Client: What is the target, and where does the binder sit?

Consultant: It is a Chloroflexota protein containing an NADH:ubiquinone oxidoreductase 30 kDa subunit domain. The site spans strands, a helix and neighboring loops. Every structure and binding verdict here comes from computation, not experiment.

Client: These are the sequences, with the binder a 67-residue minibinder.

Target: MTTERNLLHAQSILGDLTTDWSQPAPDRYDAFVQPDNLVAVVTTLHQDRWGYLAAITGLDKGPEVGEFEVLYHFCADAAVLTLRVIIDRADPVMPSICGVMLYASPYERETGEMLGITFAGTPDDAWLFLPDDWQSEVFPLRKDAVLNGNGGGDA

Starting binder: MSEFLEKYFERKIERAEEFLKYYKKEAEKNLDPEEAKEAIKEMEAAFKNAREVMYEYYPENEEYFFQ

Folding the sequences together gives this model.
Amino acid sequence: MTTERNLLHAQSILGDLTTDWSQPAPDRYDAFVQPDNLVAVVTTLHQDRWGYLAAITGLDKGPEVGEFEVLYHFCADAAVLTLRVIIDRADPVMPSICGVMLYASPYERETGEMLGITFAGTPDDAWLFLPDDWQSEVFPLRKDAVLNGNGGGDA
Amino acid sequence: MSEFLEKYFERKIERAEEFLKYYKKEAEKNLDPEEAKEAIKEMEAAFKNAREVMYEYYPENEEYFFQ
């Protein structure tokens, strides 16, 4: 099967740069990537012309867990490979992949403004969606965000 | 504010669809017609799955708040 062969190829070329490969659904594959390996992983996929980056998703696991997760969804053939990167919520720094894939810039900008994640080396960190008068330390996708002055119920 | 976040996710999906459209055009340009048709079919199937993943993390879904 072409899709299975392409995914096995990705796993082979990424090697020890990735861990904990899994198949959460028949056409969905996940792998974990340490932040320090992310640029190398994306560079390897890019140089191989393996699929394309469809989106970046940021997730706040909450102040008690103390982690953000940033997901990089690559589409190849009929399948999605999701690279899962966990970072410390207290020091939320991701390496930028814009040096490899400049078109990732809007996704890095939106993730940064929504969660307060710094993408080190990103070419443009200006807001895309937040209005100019937005309160600069309020990140609307954080689980403890206080929005429009309504702070009730947040942990 | 859920109205603001809904617009954010709508625009995020639209952007991903614009990039998909670009990649489909690249396939038509660089592959013979039969190969391009099959590649585009596969790209569309993969994008449907990616869109589902993006919706799982949509702010109005419980999964967004329980991970």
């Amino acid at each position: 099967m072409t899709t299975e062969r392409n995914l096995l190829h990705a796993q082979s070329i990424l090697g020890d740069l990735t861990t904990d490969w899994s198949q959460p659904a028949p056409d969905r594959y996940d792998a974990f990537v340490q932040p320090d390996n992310l640029v190398a992983v994306v560079t390897t996929l890019h140089q191989d012309r393996w699929g394309y980056l469809a989106a970046i998703t940021g997730l706040d696991k909450g102040p008690e867990v103390g982690e953000f997760e940033v997901l990089y969804h690559f589409c190849a053939d009929a399948a999605v490979l999701t690279l899962r990167v966990i970072i410390d919520r207290a020091d939320p720094v991701m390496p930028s992949i814009c040096g490899v894939m400049l078109y990732a810039s809007p996704y890095e900008r939106e993730t940064g403004e929504m969660l307060g994640i710094t993408f080190a080396g990103t070419p443009d960190d200006a807001w895309l969606f937040l209005p100019d008068d937005w309160q600069s330390e309020v990140f609307p996708l954080r689980k403890d965000a206080v929005l429009n002055g309504n702070g009730g119920g947040d942990a | 504010m859920s109205e603001f976040l809904e617009k954010y996710f709508e625009r995020k999906i639209e952007r991903a669809e614009e990039f998909l459209k670009y990649y489909k055009k690249e396939a038509e340009k660089n592959l013979d017609p039969e190969e391009a048709k099959e590649a585009i079919k596969e790209m569309e199937a993969a994008f449907k799955n990616a869109r589902e993943v993006m919706y799982e993390y949509y702010p109005e879904n419980e999964e967004y708040f329980f991970q």

In the first round, is p.Phe4Asp with p.Val53Ile a predicted gain-of-affinity change?

Consultant: No, predicted affinity falls sharply. Binder Phe4 starts among the target's Met114, Phe129, Leu130 and Pro140, and binder Val53 against target Arg28 and His73. The variant cannot be placed reliably. A charge in that greasy patch is the likelier culprit, though the mutations come together. The starting design remains the current lead.

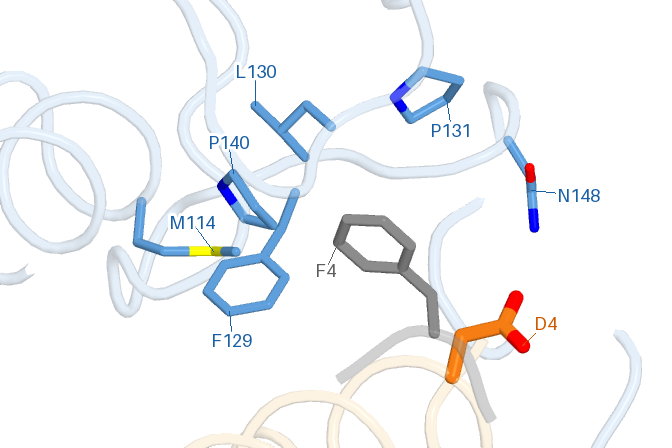
Binder p.Phe4Asp near target Met114, Phe129, Leu130 and Pro140, with the old side chain gray, the new one orange and target residues blue. The close-ups each come from a single predicted structure, whose polar contacts are dashed; only those that persist from model to model count as bonds in the text.

Client: Does p.Asn49Gln with p.Val53Ile hurt or help binding?

Consultant: It helps, in the prediction. On the binder's second helix, Gln49 hydrogen-bonds to the backbone of target Ala78, where Asn49 bonded to target Asp27. Ile53 keeps target Arg28 and His73 and adds Val80, so its extra carbon may fill space over the strands. Both mutations enter the current lead.

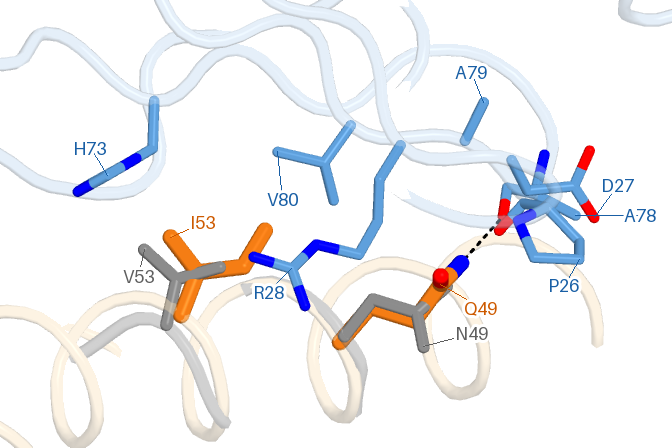
Binder p.Asn49Gln and p.Val53Ile with target Asp27, Arg28, His73, Ala78 and Val80.

Client: Would swapping the current lead for p.Leu20Arg with p.Tyr57Phe improve our hit?

Consultant: No, it is a large predicted setback. Binder Leu20 grazes target Tyr52, while Arg20 finds no lasting partner. Binder Tyr57 lies against target Thr57, Leu59 and Leu71, but Phe57 meets Arg28 and His73 as the binder repositions. Binder Lys12 also loses its hydrogen bond to the backbone of target Ile56. Either mutation could drive the move.

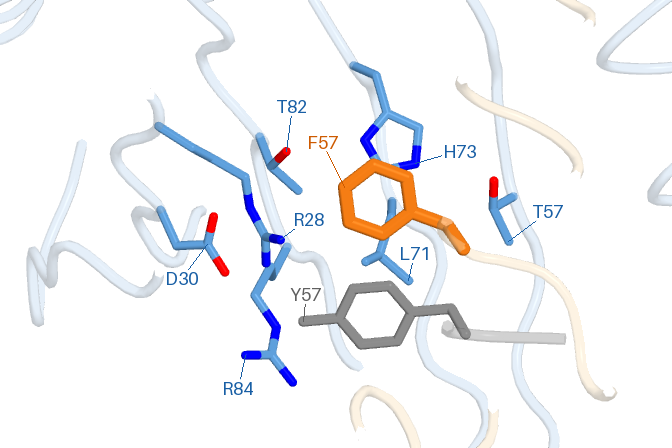
Binder p.Tyr57Phe with target Arg28, Thr57, Leu71 and His73.

Client: Is p.Met43Lys with p.Ile53Thr expected to make this a weaker binder?

Consultant: Yes, much weaker by prediction, with no dependable bound arrangement. Binder Met43 only brushes target Tyr52 and Asp77, whereas binder Ile53 rests on target Arg28, His73 and Val80. Smaller, polar threonine may cover that surface poorly, but the lysine could also be responsible.

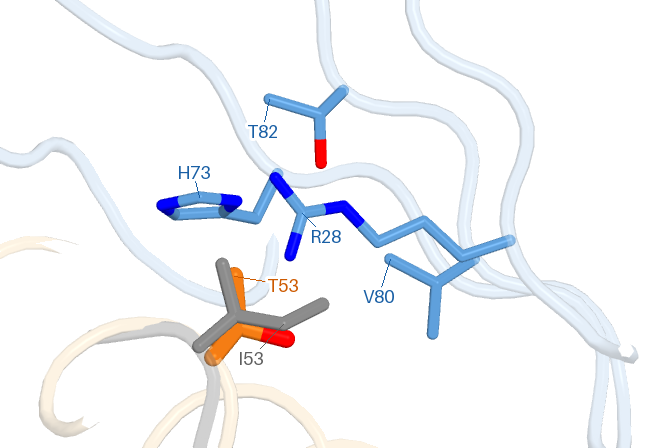
Binder p.Ile53Thr with target Arg28, His73 and Val80.

Client: Is p.Met43Lys with p.Ile53Ala likely to strengthen binding?

Consultant: No, it is predicted to weaken it greatly, and again the binder's placement is uncertain. Alanine would give up most of Ile53's reach toward target Arg28, His73 and Val80. Since both rounds share binder Lys43, they cannot separate the cost of that charge from the cost of shrinking position 53.

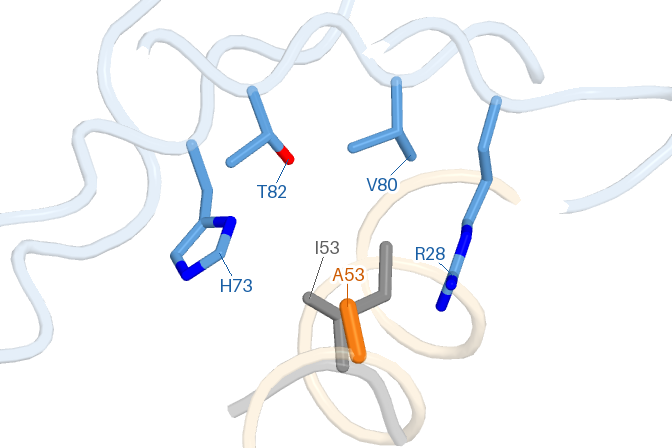
Binder p.Ile53Ala with target Arg28, His73 and Val80.

Client: Does p.Leu20Gln with p.Ala46Met gain affinity in the model?

Consultant: No, modelled affinity drops steeply, and no trustworthy complex emerges. Binder Ala46 sits close against target Cys75 and Ala78, where methionine may not fit. Binder Leu20 hardly reaches target Tyr52, but a polar replacement might disturb the binder's own core.

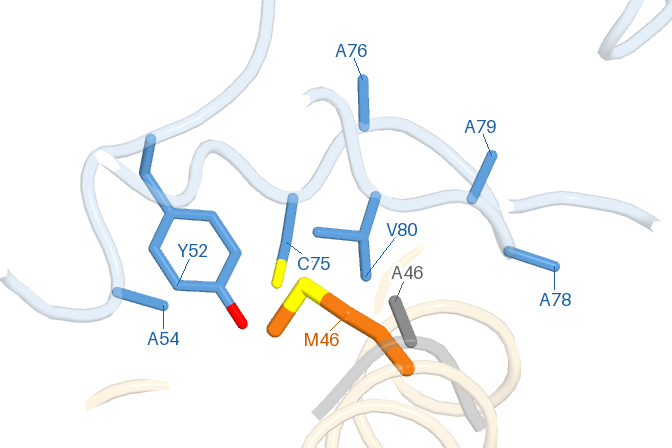
Binder p.Ala46Met, laid onto the earlier design's pose, with target Cys75, Ala78 and Val80.

Client: Tell me whether p.Tyr8Arg with p.Glu56Leu hurts or helps.

Consultant: It is predicted to hurt badly, leaving the binding mode unresolved. Binder Tyr8 nestles among target Glu110, Met114, Phe129 and Leu141, and binder Glu56 forms a salt bridge with target Arg28. The pair removes an aromatic ring from one helix and a charge partner from the other, and either loss could matter.

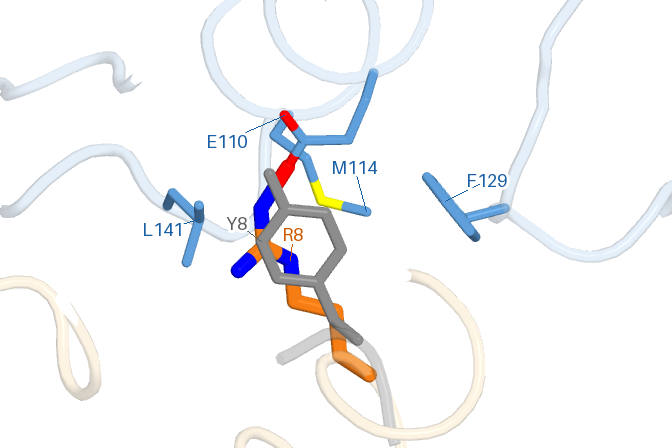
Binder p.Tyr8Arg with target Glu110, Met114, Phe129 and Leu141.

Client: Would p.Arg15Tyr with p.Tyr23Met be an improvement on the current lead?

Consultant: No, a major setback is predicted. Binder Tyr15 keeps target Pro106 and Tyr107 but lacks Arg15's salt bridge to Glu110. Binder Met23 touches target Tyr52, as Tyr23 did. The backbone of binder Ala16 loses its hydrogen bond to target Tyr107, while binder Tyr8 gains one to Glu110. These modest changes do not fully explain the drop.

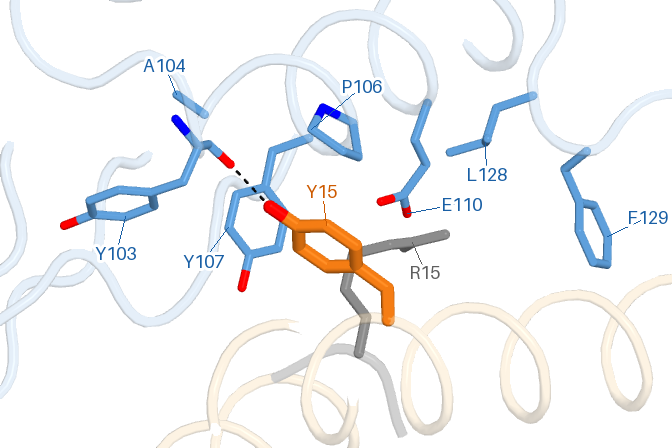
Binder p.Arg15Tyr with target Pro106, Tyr107 and Glu110.

Client: I wonder whether p.Glu42Asn with p.Ala50Leu weakens predicted binding.

Consultant: It comes out stronger, in fact, in the model. Binder Glu42 puts a negative charge beside target Asp77; Asn42 keeps the contacts with Asp77 and Ala78 without that repulsion. Binder Ala50 scarcely reaches the strands, while Leu50 settles against target His73 and Cys75. Charge relief and better filling may both contribute, and both mutations join the current lead.

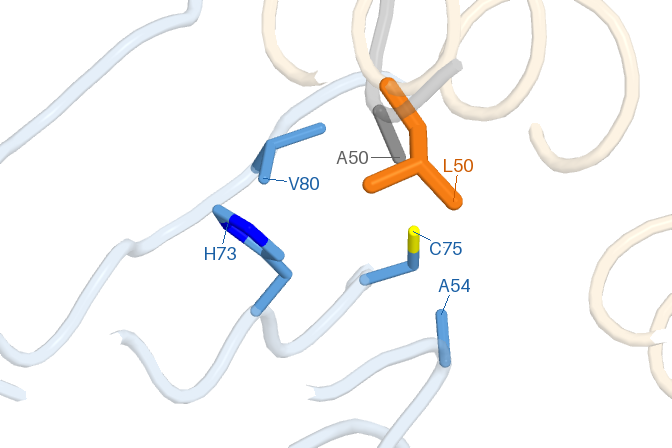
Binder p.Ala50Leu with target Ala54, His73, Cys75 and Val80.

Client: Is p.Leu5His with p.Glu60Arg likely to tighten binding?

Consultant: No, it is predicted to be about neutral. Binder Leu5 skims target Pro140 and Leu141, while His5 hydrogen-bonds to the Pro140 backbone and leans on Leu141. In the binder's loop, Glu60 is marginally near target Lys143 and Arg60 has no consistent partner. A new hydrogen bond need not bring a net gain, and the current lead stays.

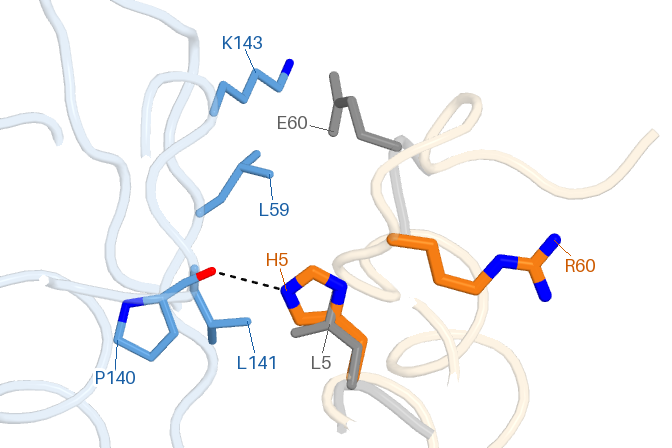
Binder p.Leu5His and p.Glu60Arg with target Pro140, Leu141 and Lys143.

Client: Is p.Ala46Leu with p.Ile53Val a computed affinity gain?

Consultant: No, computed affinity is far lower. Binder position 46 trades target Cys75 and Ala78 for Val80, and position 53 trades target Arg28 and Val80 for Leu59. The binder sits differently, losing the hydrogen bond from its Lys12 to target Ile56. Valine was present in the starting design, so I suspect crowding by leucine, which would fit the methionine result too.

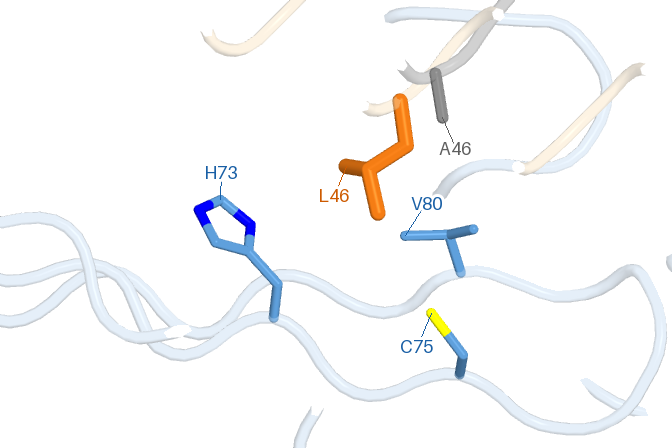
Binder p.Ala46Leu, with the old binder laid onto the new pose, near target His73, Cys75 and Val80.

Client: Does p.Tyr8Glu with p.Gln49Tyr help or hurt?

Consultant: It hurts greatly in the prediction, and no credible docking remains. Binder Glu8 would replace a ring beside target Met114, Phe129 and Leu141 with a negative charge near Glu110. Binder Gln49, which in the current lead hydrogen-bonds to the backbone of target Pro26, becomes much bulkier. Both charged replacements of Tyr8 fare poorly, though neither appears alone.

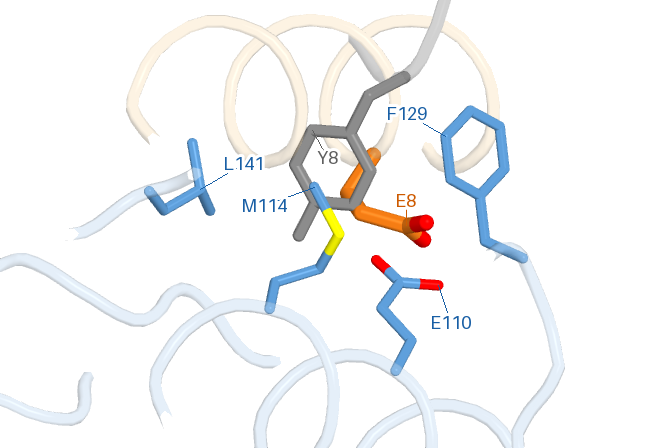
Binder p.Tyr8Glu, laid onto the earlier design's pose, with target Glu110, Met114, Phe129 and Leu141.

Client: Would switching to p.Met1Ser with p.Lys7Ser improve our hit?

Consultant: No, the predicted move is lateral. Binder Met1 touches target Leu147 and binder Lys7 touches target Phe129, and the serines keep only faint versions of those contacts. Binder Phe65 picks up target Lys143. The two long side chains seem dispensable, and the current lead is unchanged.

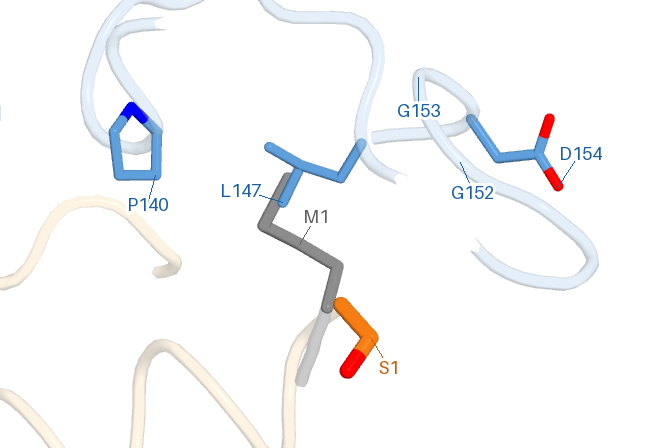
Binder p.Met1Ser with target Pro140 and Leu147.

Client: Could you tell me if p.Tyr23Val with p.Glu56Ser is predicted to make a weaker binder?

Consultant: Yes, it is expected to be weaker. Binder Val23 still meets target Tyr52, but Ser56 loses the salt bridge to target Arg28. Binder Phe19 also moves from target Tyr107 toward Tyr52. The missing charge pair and the smaller side chain at 23 are both plausible causes.

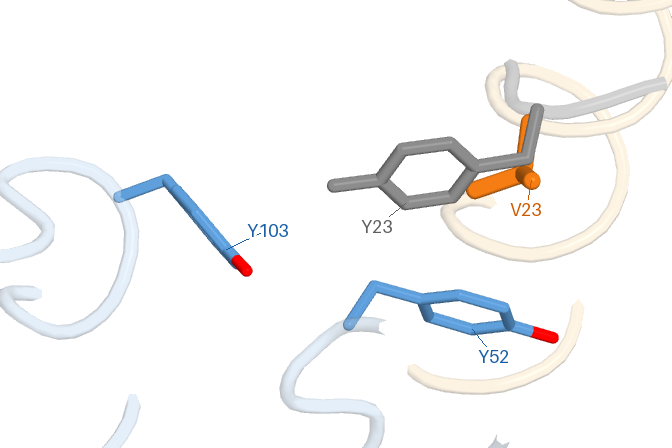
Binder p.Tyr23Val with target Tyr52 and Tyr103.

Client: Are p.Phe4His and p.Ala16Arg predicted to strengthen binding?

Consultant: No, the pair is expected to weaken it. Binder His4 retains target Leu130 and Trp134 and adds Pro131, but loses Phe4's contacts with Met114, Phe129 and Pro140. Binder Ala16 lightly touches target Ala54 and Tyr107, and Arg16 merely grazes Ala55. As with aspartate, a more polar residue at 4 may suit this hydrophobic patch poorly.

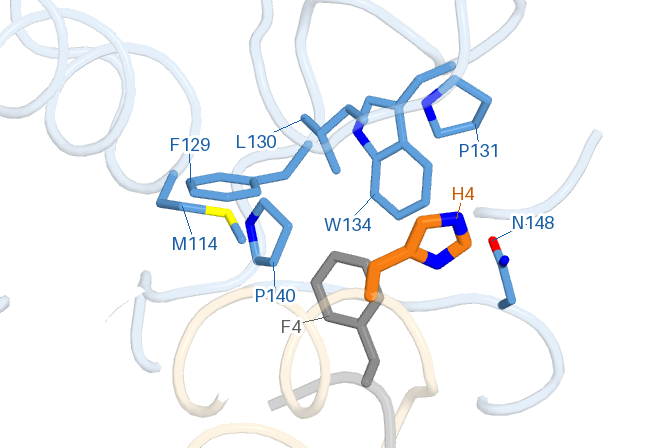
Binder p.Phe4His with target Met114, Phe129, Leu130, Trp134 and Pro140.

Client: Does p.Met1Ile with p.Phe19Leu raise modelled affinity?

Consultant: No, predicted affinity is essentially unchanged. Binder Ile1 keeps target Leu147. Binder Leu19 holds on to target Tyr107 and exchanges Tyr103 for Ala54, suggesting that a nonpolar side chain can serve here without a ring. Neither mutation is carried forward.

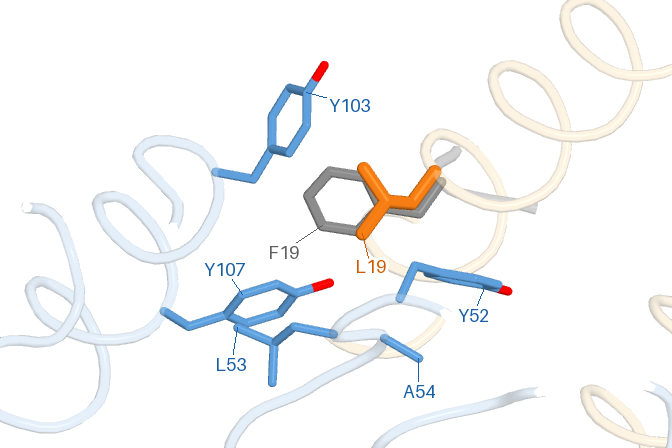
Binder p.Phe19Leu with target Ala54, Tyr103 and Tyr107.

Client: Say whether p.Tyr23His with p.Leu50His hurts or helps.

Consultant: It hurts severely, according to the model. Binder His23 stays against target Tyr52. Binder His50 keeps target His73, loses Cys75 and adds Ala54 and Ala55. The contacts alone do not explain the loss, though burying a polar ring where leucine sat could be costly.

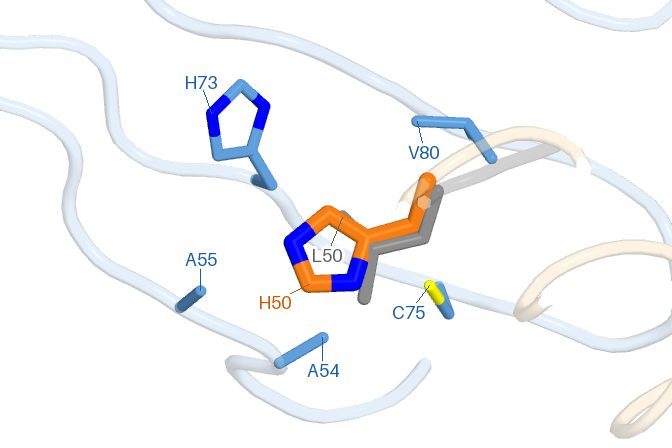
Binder p.Leu50His with target Ala54, Ala55, His73 and Cys75.

Client: Would replacing the current lead with p.Arg11Lys plus p.Arg15Leu improve our hit?

Consultant: Yes, an improvement is predicted. Binder Lys11 lies against target Phe129, where Arg11 had no stable contact. Binder Leu15 gives up the salt bridge to target Glu110, keeps Pro106 and Tyr107, and adds Phe129. So that bridge is not essential, and its loss is unlikely to explain the Tyr15 result alone; leucine may simply fit this ring-lined surface better. Binder Tyr23 also gains a hydrogen bond to the backbone of target Leu53. Both mutations are kept.

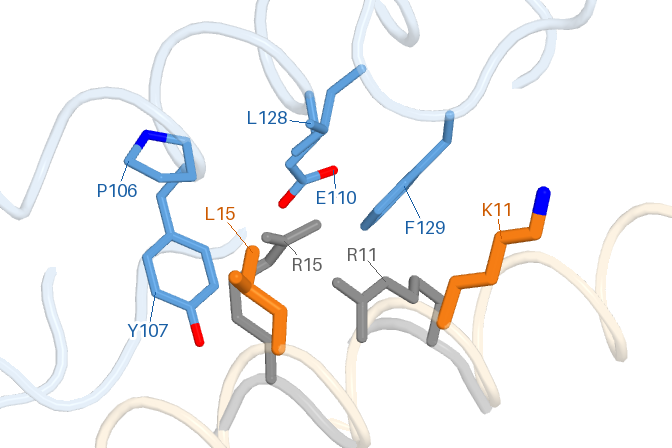
Binder p.Arg15Leu and p.Arg11Lys with target Pro106, Tyr107, Glu110 and Phe129.

Client: Which design is best overall?

Consultant: That one, which is predicted to bind far better than the start, with a confidently modelled interface. It carries p.Arg11Lys, p.Arg15Leu, p.Glu42Asn, p.Asn49Gln, p.Ala50Leu and p.Val53Ile.

Final binder: MSEFLEKYFEKKIELAEEFLKYYKKEAEKNLDPEEAKEAIKNMEAAFKQLREIMYEYYPENEEYFFQ

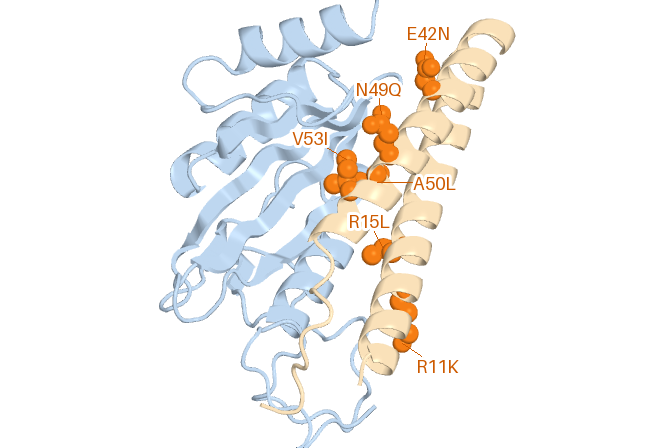
The whole final complex, with the target pale blue, the binder pale orange and side chains that differ from the start as orange spheres.

Client: What does this target want from a binder?

Consultant: The mutations come in pairs, so single-position preferences are inferences. On the binder's first helix, the predictions favor aromatic Phe4 and Tyr8 against the target patch around Met114, nonpolar residues at 15 and 19 beside target Tyr107, and Tyr23 against target Tyr52. Binder Lys11 covers target Phe129, while binder Lys12 pairs with target Glu110 and bonds to the Ile56 backbone.

On the second helix, they favor neutral Asn42 beside target Asp77, small Ala46 at target Cys75, and Gln49 for a backbone hydrogen bond. Hydrophobic Leu50, Ile53 and Tyr57 cover the target's strands, and binder Glu56 pairs with target Arg28. Binder positions 1, 5, 7 and 60 look tolerant. The predictions argue against charged or strongly polar replacements at binder positions 4, 8, 20, 43 and 50, bulk at 46, shrinking 53, and an acid facing target Asp77.